Interviewer: The target is a GFA family protein: MQLAGSCFCGAVRFTVGTRTPYPYRRCYCARCRKTAGGTGAAANLLAQASTLAVEGAEALTEYAAPDATRTRFCSRCGSAVYLTIDSVTDFVYPFASAVDTPLPEPPERVHVFTGDAPAWANPPSSPTDLTVERNTNESIEGWHRRKGLLDGGRG

The starting minibinder is: GEEVKEFVEEEVLELKQNAFQYSFEEKKLFPEFIKLVKATNGNPSEEQVEEIMEKVEEHAEEEGAEDSELFKAIMDLLKELMELLKSQ

Co-folded model of the target and the binder:
Amino acid sequence: MQLAGSCFCGAVRFTVGTRTPYPYRRCYCARCRKTAGGTGAAANLLAQASTLAVEGAEALTEYAAPDATRTRFCSRCGSAVYLTIDSVTDFVYPFASAVDTPLPEPPERVHVFTGDAPAWANPPSSPTDLTVERNTNESIEGWHRRKGLLDGGRG
Amino acid sequence: GEEVKEFVEEEVLELKQNAFQYSFEEKKLFPEFIKLVKATNGNPSEEQVEEIMEKVEEHAEEEGAEDSELFKAIMDLLKELMELLKSQ
Repeated sequence: MQLAGSCFCGAVRFTVGTRTPYPYRRCYCARCRKTAGGTGAAANLLAQASTLAVEGAEALTEYAAPDATRTRFCSRCGSAVYLTIDSVTDFVYPFASAVDTPLPEPPERVHVFTGDAPAWANPPSSPTDLTVERNTNESIEGWHRRKGLLDGGRG
Repeated sequence: GEEVKEFVEEEVLELKQNAFQYSFEEKKLFPEFIKLVKATNGNPSEEQVEEIMEKVEEHAEEEGAEDSELFKAIMDLLKELMELLKSQ
């Protein structure tokens, strides 16, 4: 599936391919919340780094965290568009908030690092949601495969 | 051989998918694990797997990450890899 995304002002635009288009994973850790979690959590997609194409790269800047995670954002409007990690060249991690392509509705949401969630964030609860205080070890592709939701990749 | 290399490639790729989450809990554990596996060209011997396990355990203790989901996933991977190697 091809994704198209942009910053708010339109100076930065990107396209990237994914096999895992469901934005099911919601992260409440302080980094994710402060980066793109306007209501307490951010969601990132897993996308193929080799397919990433960026227009307006002169307006694309970054914050490089000590753990080598790089938040890529627009220098004109501040919109965070995707993450990269120096030790991981296979993938980029678009923020679901920056994706303009309609994303499919996940049948389940997984709320992670809810132990770091501020009181006002109140992660939604429902029979189809999983809430964990810290992380899980299931991969994004593994979750999609288990749910039968992989897009054209693994069968 | 080839079966070992495929196993390592697949399992490391699975860990990489959530790597953006690891930095919160696992300060340097993930990059160090990737470095150790890369040094074997993705095809470690039994002795190399034992060395990697020892180094990963040492780094996890130093970083305070012994109870993290990442540390558990790495150790499970290495244990499964050891079983595969013994079956060759």

Designer: All structures and binding effects here are computed rather than measured.

Interviewer: How would you tag the design with binder Lys27 to Leu and His59 to Val: better, worse or tie?

Designer: Worse, by prediction. Leu27 rests against target Asp67, which lysine only grazed, and position 59 has no stable target contact either way. Despite some gains nearby, binder Gln17 loses its hydrogen bond to the target's Ile140 backbone, and binder Glu25 its salt bridge to target Arg134. The start remains the incumbent.

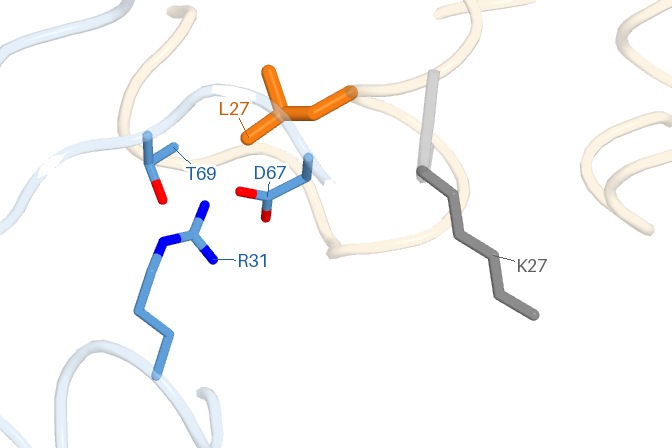
Binder Lys27 to Leu near target Arg31, Asp67 and Thr69, with the old binder overlaid on the new pose, the old side chain gray, the new orange and target residues blue. Throughout, dashed lines are the polar contacts of just the one model drawn; the description keeps to bonds found in a majority of the models.

Interviewer: What happens to affinity with binder Ala19 to Ile, Lys27 to Tyr and Glu69 to Phe?

Designer: Predicted affinity falls, so the incumbent stays. Glu69 originally lies against target Thr136, while the other two make glancing contact. The variant cannot be placed reliably, leaving the cause open.

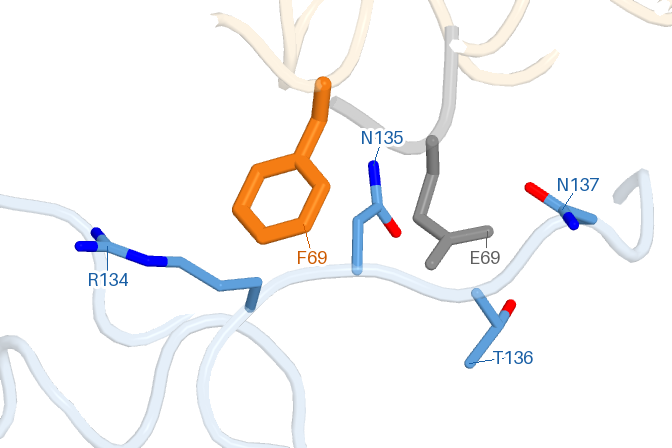
Binder Glu69 to Phe, with target Arg134, Asn135, Thr136 and Asn137.

Interviewer: Is binding worse or better with binder Tyr22 to Arg and Glu25 to Ile?

Designer: Far worse in the predictions, with no dependable pose. Tyr22 only brushed target Asn135, but Glu25 touched target Phe113 and paired with Arg134. Removing that acid while adding a positive charge may be unfavorable, though the effects aren't separated.

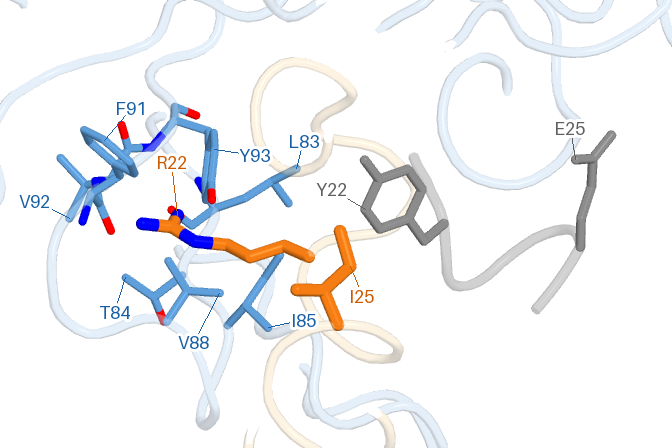
Binder Glu25 to Ile and Tyr22 to Arg, overlaid on the earlier pose, with target Leu83, Ile85, Phe91 and Tyr93.

Interviewer: Where do binder Leu13 to Glu and Glu69 to Asn belong: stronger, weaker or no change?

Designer: Weaker, as computed, and the placement is uncertain. In the incumbent, Leu13 meets target Asp90 and Phe91, and Glu69 meets target Thr136. An acid beside Asp90 might be repelled, but either substitution could be responsible.

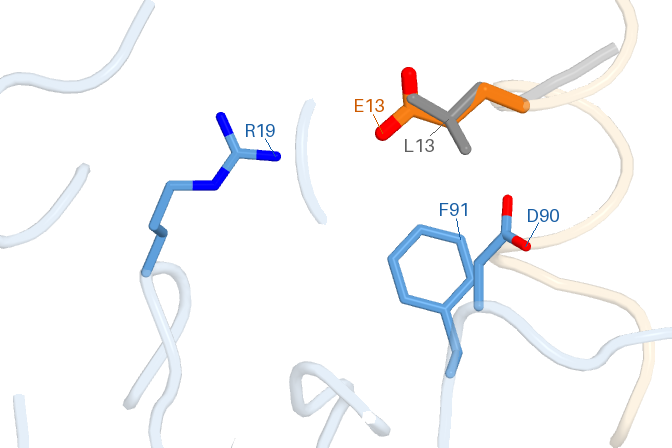
Binder Leu13 to Glu, with target Arg19, Asp90 and Phe91.

Interviewer: Could Phe20 to Pro and Pro31 to Asn cost the binder some grip?

Designer: No, the predicted grip tightens, and this becomes the incumbent. Near the end of the first helix, Phe20 touched target Asn44, Leu83, Tyr93 and Ile140; the smaller proline sits against Ile85 and Tyr93. In the second helix, Pro31 hardly reached target Ser87, whereas asparagine hydrogen-bonds to it and to the target's Asp67 backbone. An amide suits those polar partners, and removing proline may steady that helix, but the credit belongs to the pair.

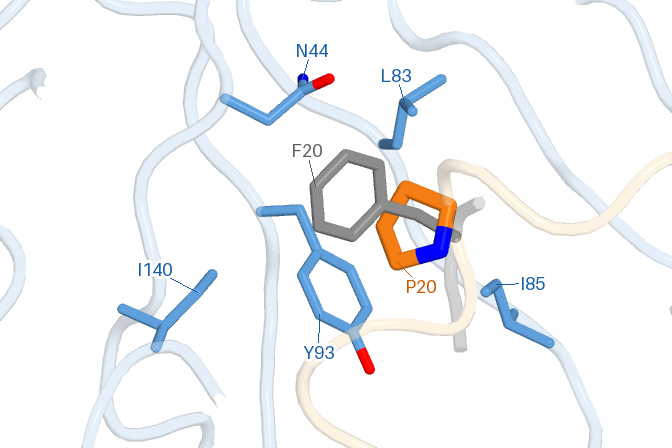
Binder Phe20 to Pro, with target Asn44, Leu83, Ile85, Tyr93 and Ile140.

Interviewer: Does the binder hold more tightly with Gln17 to Tyr and Phe24 to Val?

Designer: Seemingly not; its modelled grip loosens greatly. Tyr17 still lies against target Leu46, Phe91, Ser139 and Glu141, but lacks glutamine's hydrogen bonds to Ser139 and the backbone of Ile140 and Glu141. Val24 also gives up phenylalanine's packing against target Pro66 and Asp67. Either loss could matter.

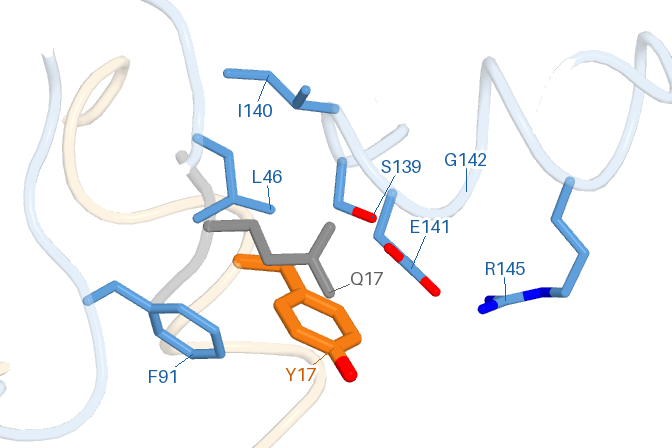
Binder Gln17 to Tyr, with target Leu46, Phe91, Ser139, Ile140 and Glu141.

Interviewer: Better, worse or tie for binder Gln21 to Ser?

Designer: A predicted tie, so glutamine stays. It hydrogen-bonds to target Arg25 and touches Cys27, while Ser21 instead bonds through its backbone to target Asn135. Binder Asn18 also loses its bond to Arg25. Gains and losses may roughly cancel.

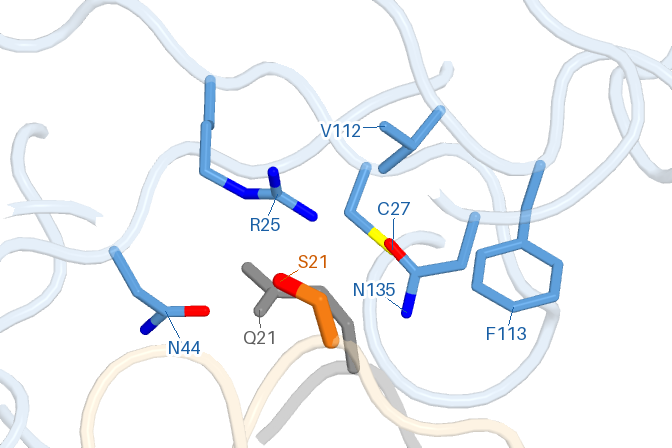
Binder Gln21 to Ser, with target Arg25, Cys27 and Asn135.

Interviewer: How does affinity respond to binder Gln17 to Arg and Ile34 to Val?

Designer: Computed affinity falls sharply, and no trustworthy pose emerges. Arginine is longer than glutamine and its side chain cannot accept hydrogen bonds, so it may fit poorly at target Ser139 through Glu141. Shortening Ile34, which leans on target Ser87, could contribute too.

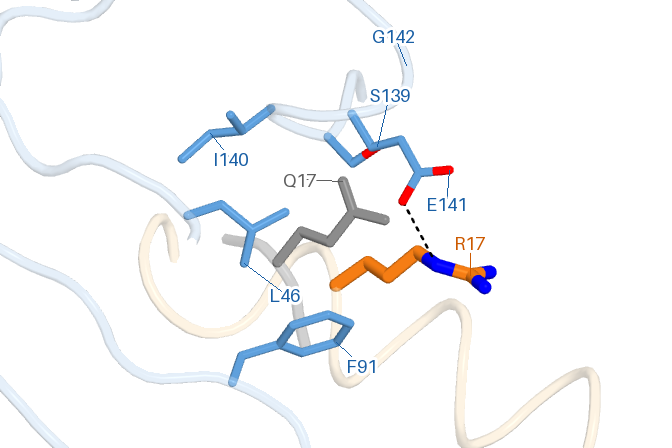
Binder Gln17 to Arg, with target Leu46, Phe91, Ser139, Ile140 and Glu141.

Interviewer: Is binding worse or better with binder Leu13 to Lys and Glu69 to His?

Designer: Neither; it is predicted to be about unchanged, and the incumbent stays. Lys13 keeps leucine's contact with target Phe91, plausibly through its hydrocarbon stem, but loses Asp90 and approaches the target's like-charged Arg19. Position 69 only skims target Asn137, before and after.

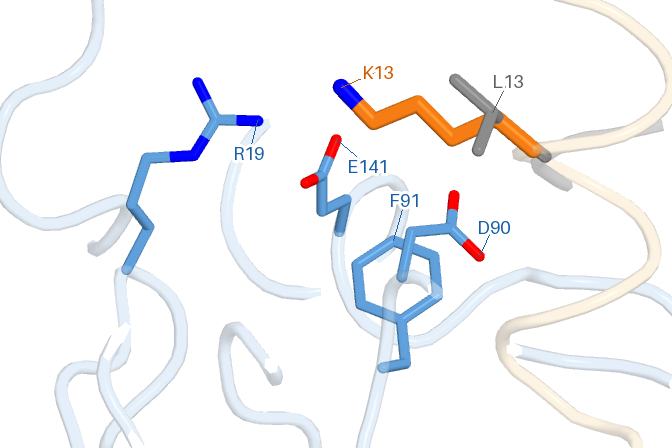
Binder Leu13 to Lys, with target Arg19, Asp90 and Phe91.

Interviewer: Which bin takes binder Gln17 to Tyr alone: stronger, weaker or no change?

Designer: Much weaker, by prediction, so this substitution is damaging even with binder Phe24 intact. The pose is too uncertain to read. I infer that a bulky ring cannot replace the amide's hydrogen bonds to target Ser139 and the adjoining backbone.

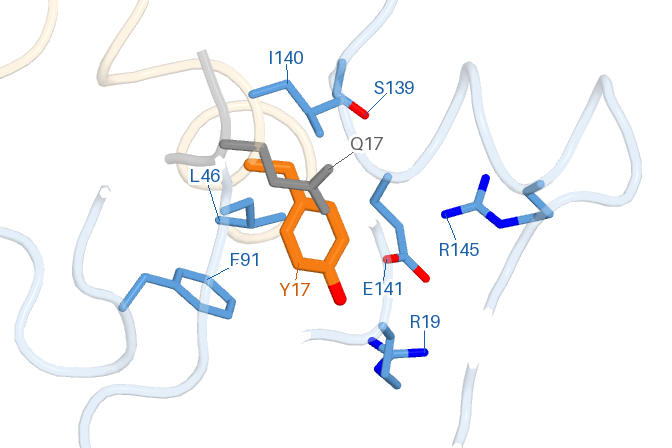
Binder Gln17 to Tyr, with target Leu46, Phe91, Ser139 and Glu141.

Interviewer: Could the binder lose grip with Phe30 to Val and Asn31 to Glu?

Designer: Yes, the expected grip loosens greatly, with no reliable placement. Valine may fall short of target Val88, which Phe30 covers. Glutamate lacks the hydrogen-bond donor of Asn31, the link to target Ser87 and the Asp67 backbone, and might be repelled by that aspartate. Neither explanation is isolated.

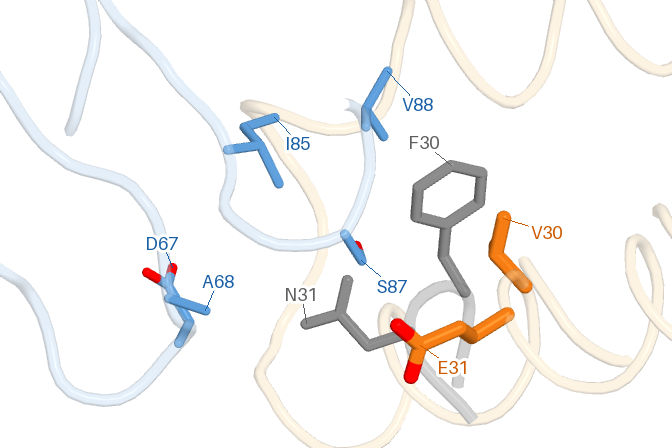
Binder Asn31 to Glu and Phe30 to Val, with target Asp67, Ser87 and Val88.

Interviewer: Is the binder's hold tighter with Phe24 to Ser, Lys27 to Leu and Glu57 to Lys?

Designer: Seemingly yes, in the predictions, and all three enter the incumbent. Ser24 trades the ring's contact with target Pro66 for a hydrogen bond to Asp67. Leu27 stays against target Asp67, without lysine's salt bridge there or its bond to Thr69, but also without a positive charge near target Arg31. The backbones of binder Pro20 and Tyr22 now bond to that arginine. Position 57 makes no lasting contact. Since Leu27 also appeared in a losing design, its value alone is unclear.

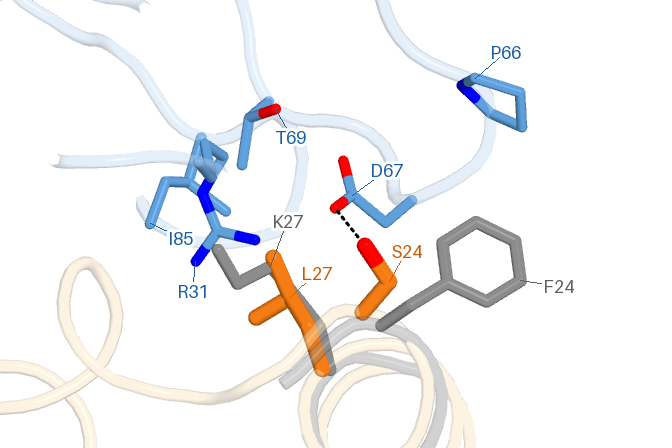
Binder Lys27 to Leu and Phe24 to Ser, with target Arg31, Pro66, Asp67 and Thr69.

Interviewer: What tag fits binder Ala19 to Glu, Tyr22 to Lys and Lys28 to Ala?

Designer: Far worse, as modelled. Glu19 presses a charge against the target's hydrophobic Ile85, which alanine scarcely reached. Ala28 loses lysine's contact with target Asp67, and binder Ser24 stops packing there too. Lys22 keeps the backbone bond to target Arg31. The misplaced charge and reduced cover of Asp67 are both plausible causes.

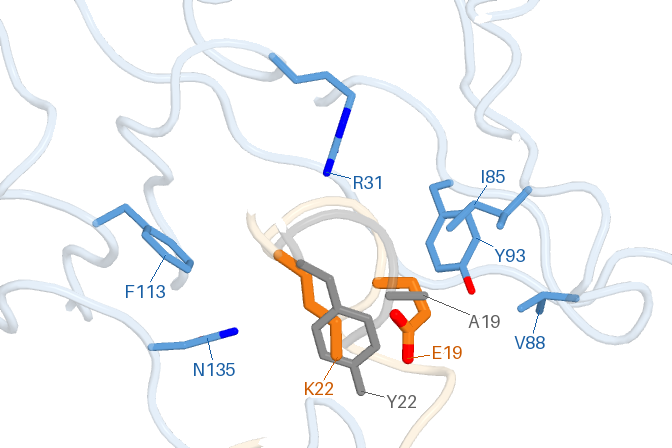
Binder Ala19 to Glu and Tyr22 to Lys, with target Arg31, Ile85 and Tyr93.

Interviewer: What do binder Leu27 to Tyr, Glu69 to Pro and Ala73 to Asp do to affinity?

Designer: Predicted affinity drops steeply. Tyr27 reaches beyond target Asp67 to Thr69 and Ile85, but binder Ser24 loses its hold on Asp67, and binder Pro20 leaves target Asn44. Positions 69 and 73 still just graze target Asn137, though proline and aspartate could destabilize the binder's fourth helix, where they sit.

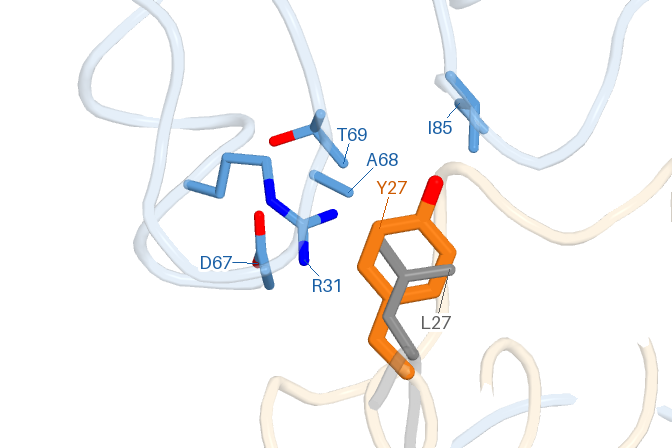
Binder Leu27 to Tyr, with target Asp67, Thr69 and Ile85.

Interviewer: Worse or better with binder Ala19 to Ile by itself?

Designer: Worse, the predictions say. Isoleucine nestles against target Ile85, Val88 and Tyr93, where alanine made little contact. That looks chemically suitable, so the contacts don't explain the result. Perhaps a branched side chain crowds this spot or suits the helix less.

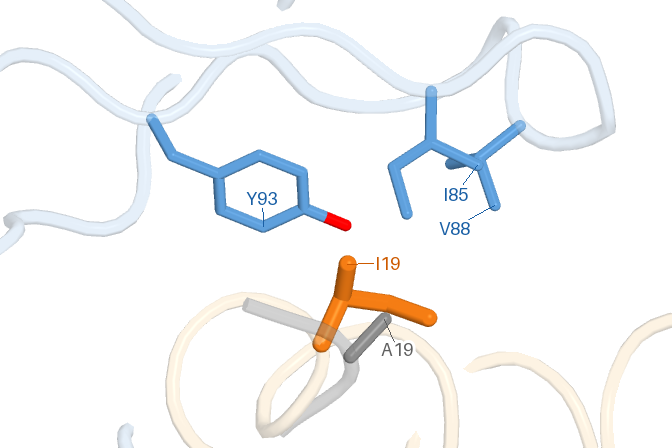
Binder Ala19 to Ile, with target Ile85, Val88 and Tyr93.

Interviewer: How would you sort binder Leu13 to Phe with Ile34 to Met?

Designer: Under no real change in predicted binding, so neither is kept. Phe13 retains target Phe91 but loses Asp90, while Met34 settles against target Ser87, which isoleucine only brushes in this incumbent. Both sites may tolerate some variation.

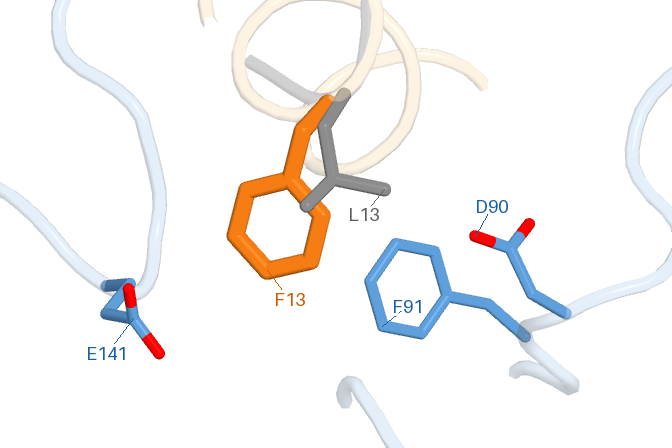
Binder Leu13 to Phe, with target Asp90, Phe91 and Glu141.

Interviewer: Could binder Gln21 to Ser cost the present incumbent some grip?

Designer: No, the computed grip tightens, and serine is kept. Like glutamine, it hydrogen-bonds to target Arg25 and touches Cys27, but it bonds to target Asn135 through its backbone. Binder Glu26 gains a bond to Asn135 too. When this substitution tied earlier, the Arg25 and Cys27 contacts were lost, so its benefit seems to depend on the surrounding sequence.

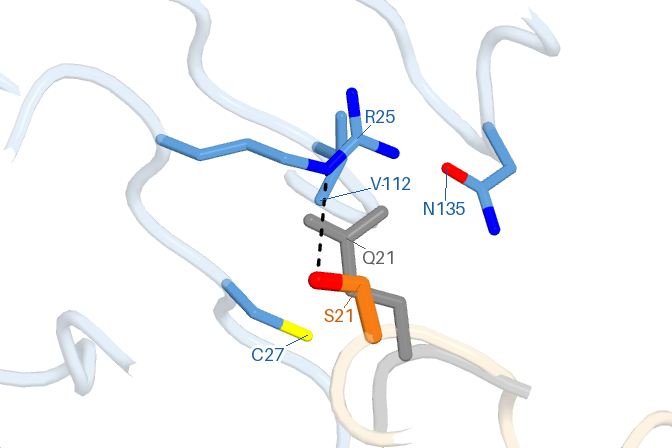
Binder Gln21 to Ser, with target Arg25, Cys27, Val112 and Asn135.

Interviewer: Which design is best overall?

Designer: That one, predicted to be far better than the start, with a confidently modelled interface. It carries Phe20 to Pro, Gln21 to Ser, Phe24 to Ser, Lys27 to Leu, Pro31 to Asn and Glu57 to Lys.

Its sequence is: GEEVKEFVEEEVLELKQNAPSYSSEELKLFNEFIKLVKATNGNPSEEQVEEIMEKVKEHAEEEGAEDSELFKAIMDLLKELMELLKSQ

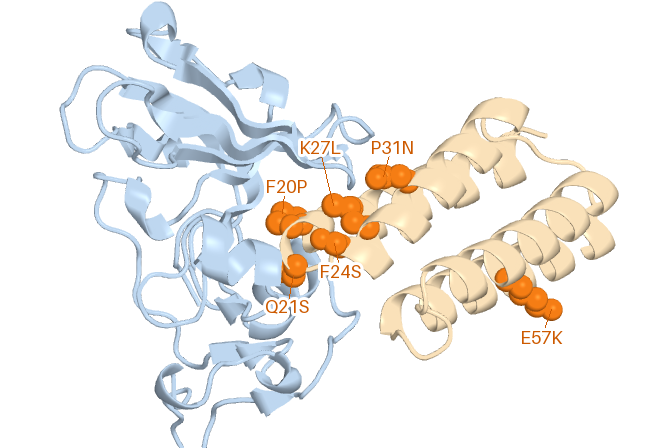
The whole final complex, with the target pale blue, the binder pale orange and side chains that differ from the start as orange spheres.

Interviewer: What does this target want from a binder?

Designer: On the binder's first helix, the predictions most clearly favor Gln17, whose amide bonds to target Ser139 and the backbone of Ile140 and Glu141. Beside it, binder Asn18 bonds to target backbone and binder Lys16 pairs with target Asp90, though neither is varied. Small residues are favored next: Ala19, Pro20 as introduced with Asn31, and Ser21 where it can still reach target Arg25. Binder position 13 appears to accept several side chains that offer hydrocarbon surface to target Phe91.

On the second helix, they favor neutral hydrogen-bonding residues, Ser24 and Asn31, facing target Asp67 and Ser87. Binder Leu27 and Lys28 also lie against Asp67, and binder Phe30 covers target Val88, although the evidence for this helix comes from combined substitutions.

They disfavor tyrosine at binder position 17 and isoleucine at 19, each on its own. With less certainty, they argue against arginine at 17, glutamate at 13, 19 or 31, and helix-disrupting residues in the fourth helix. Overall, the predictions favor well-placed hydrogen bonds over added bulk.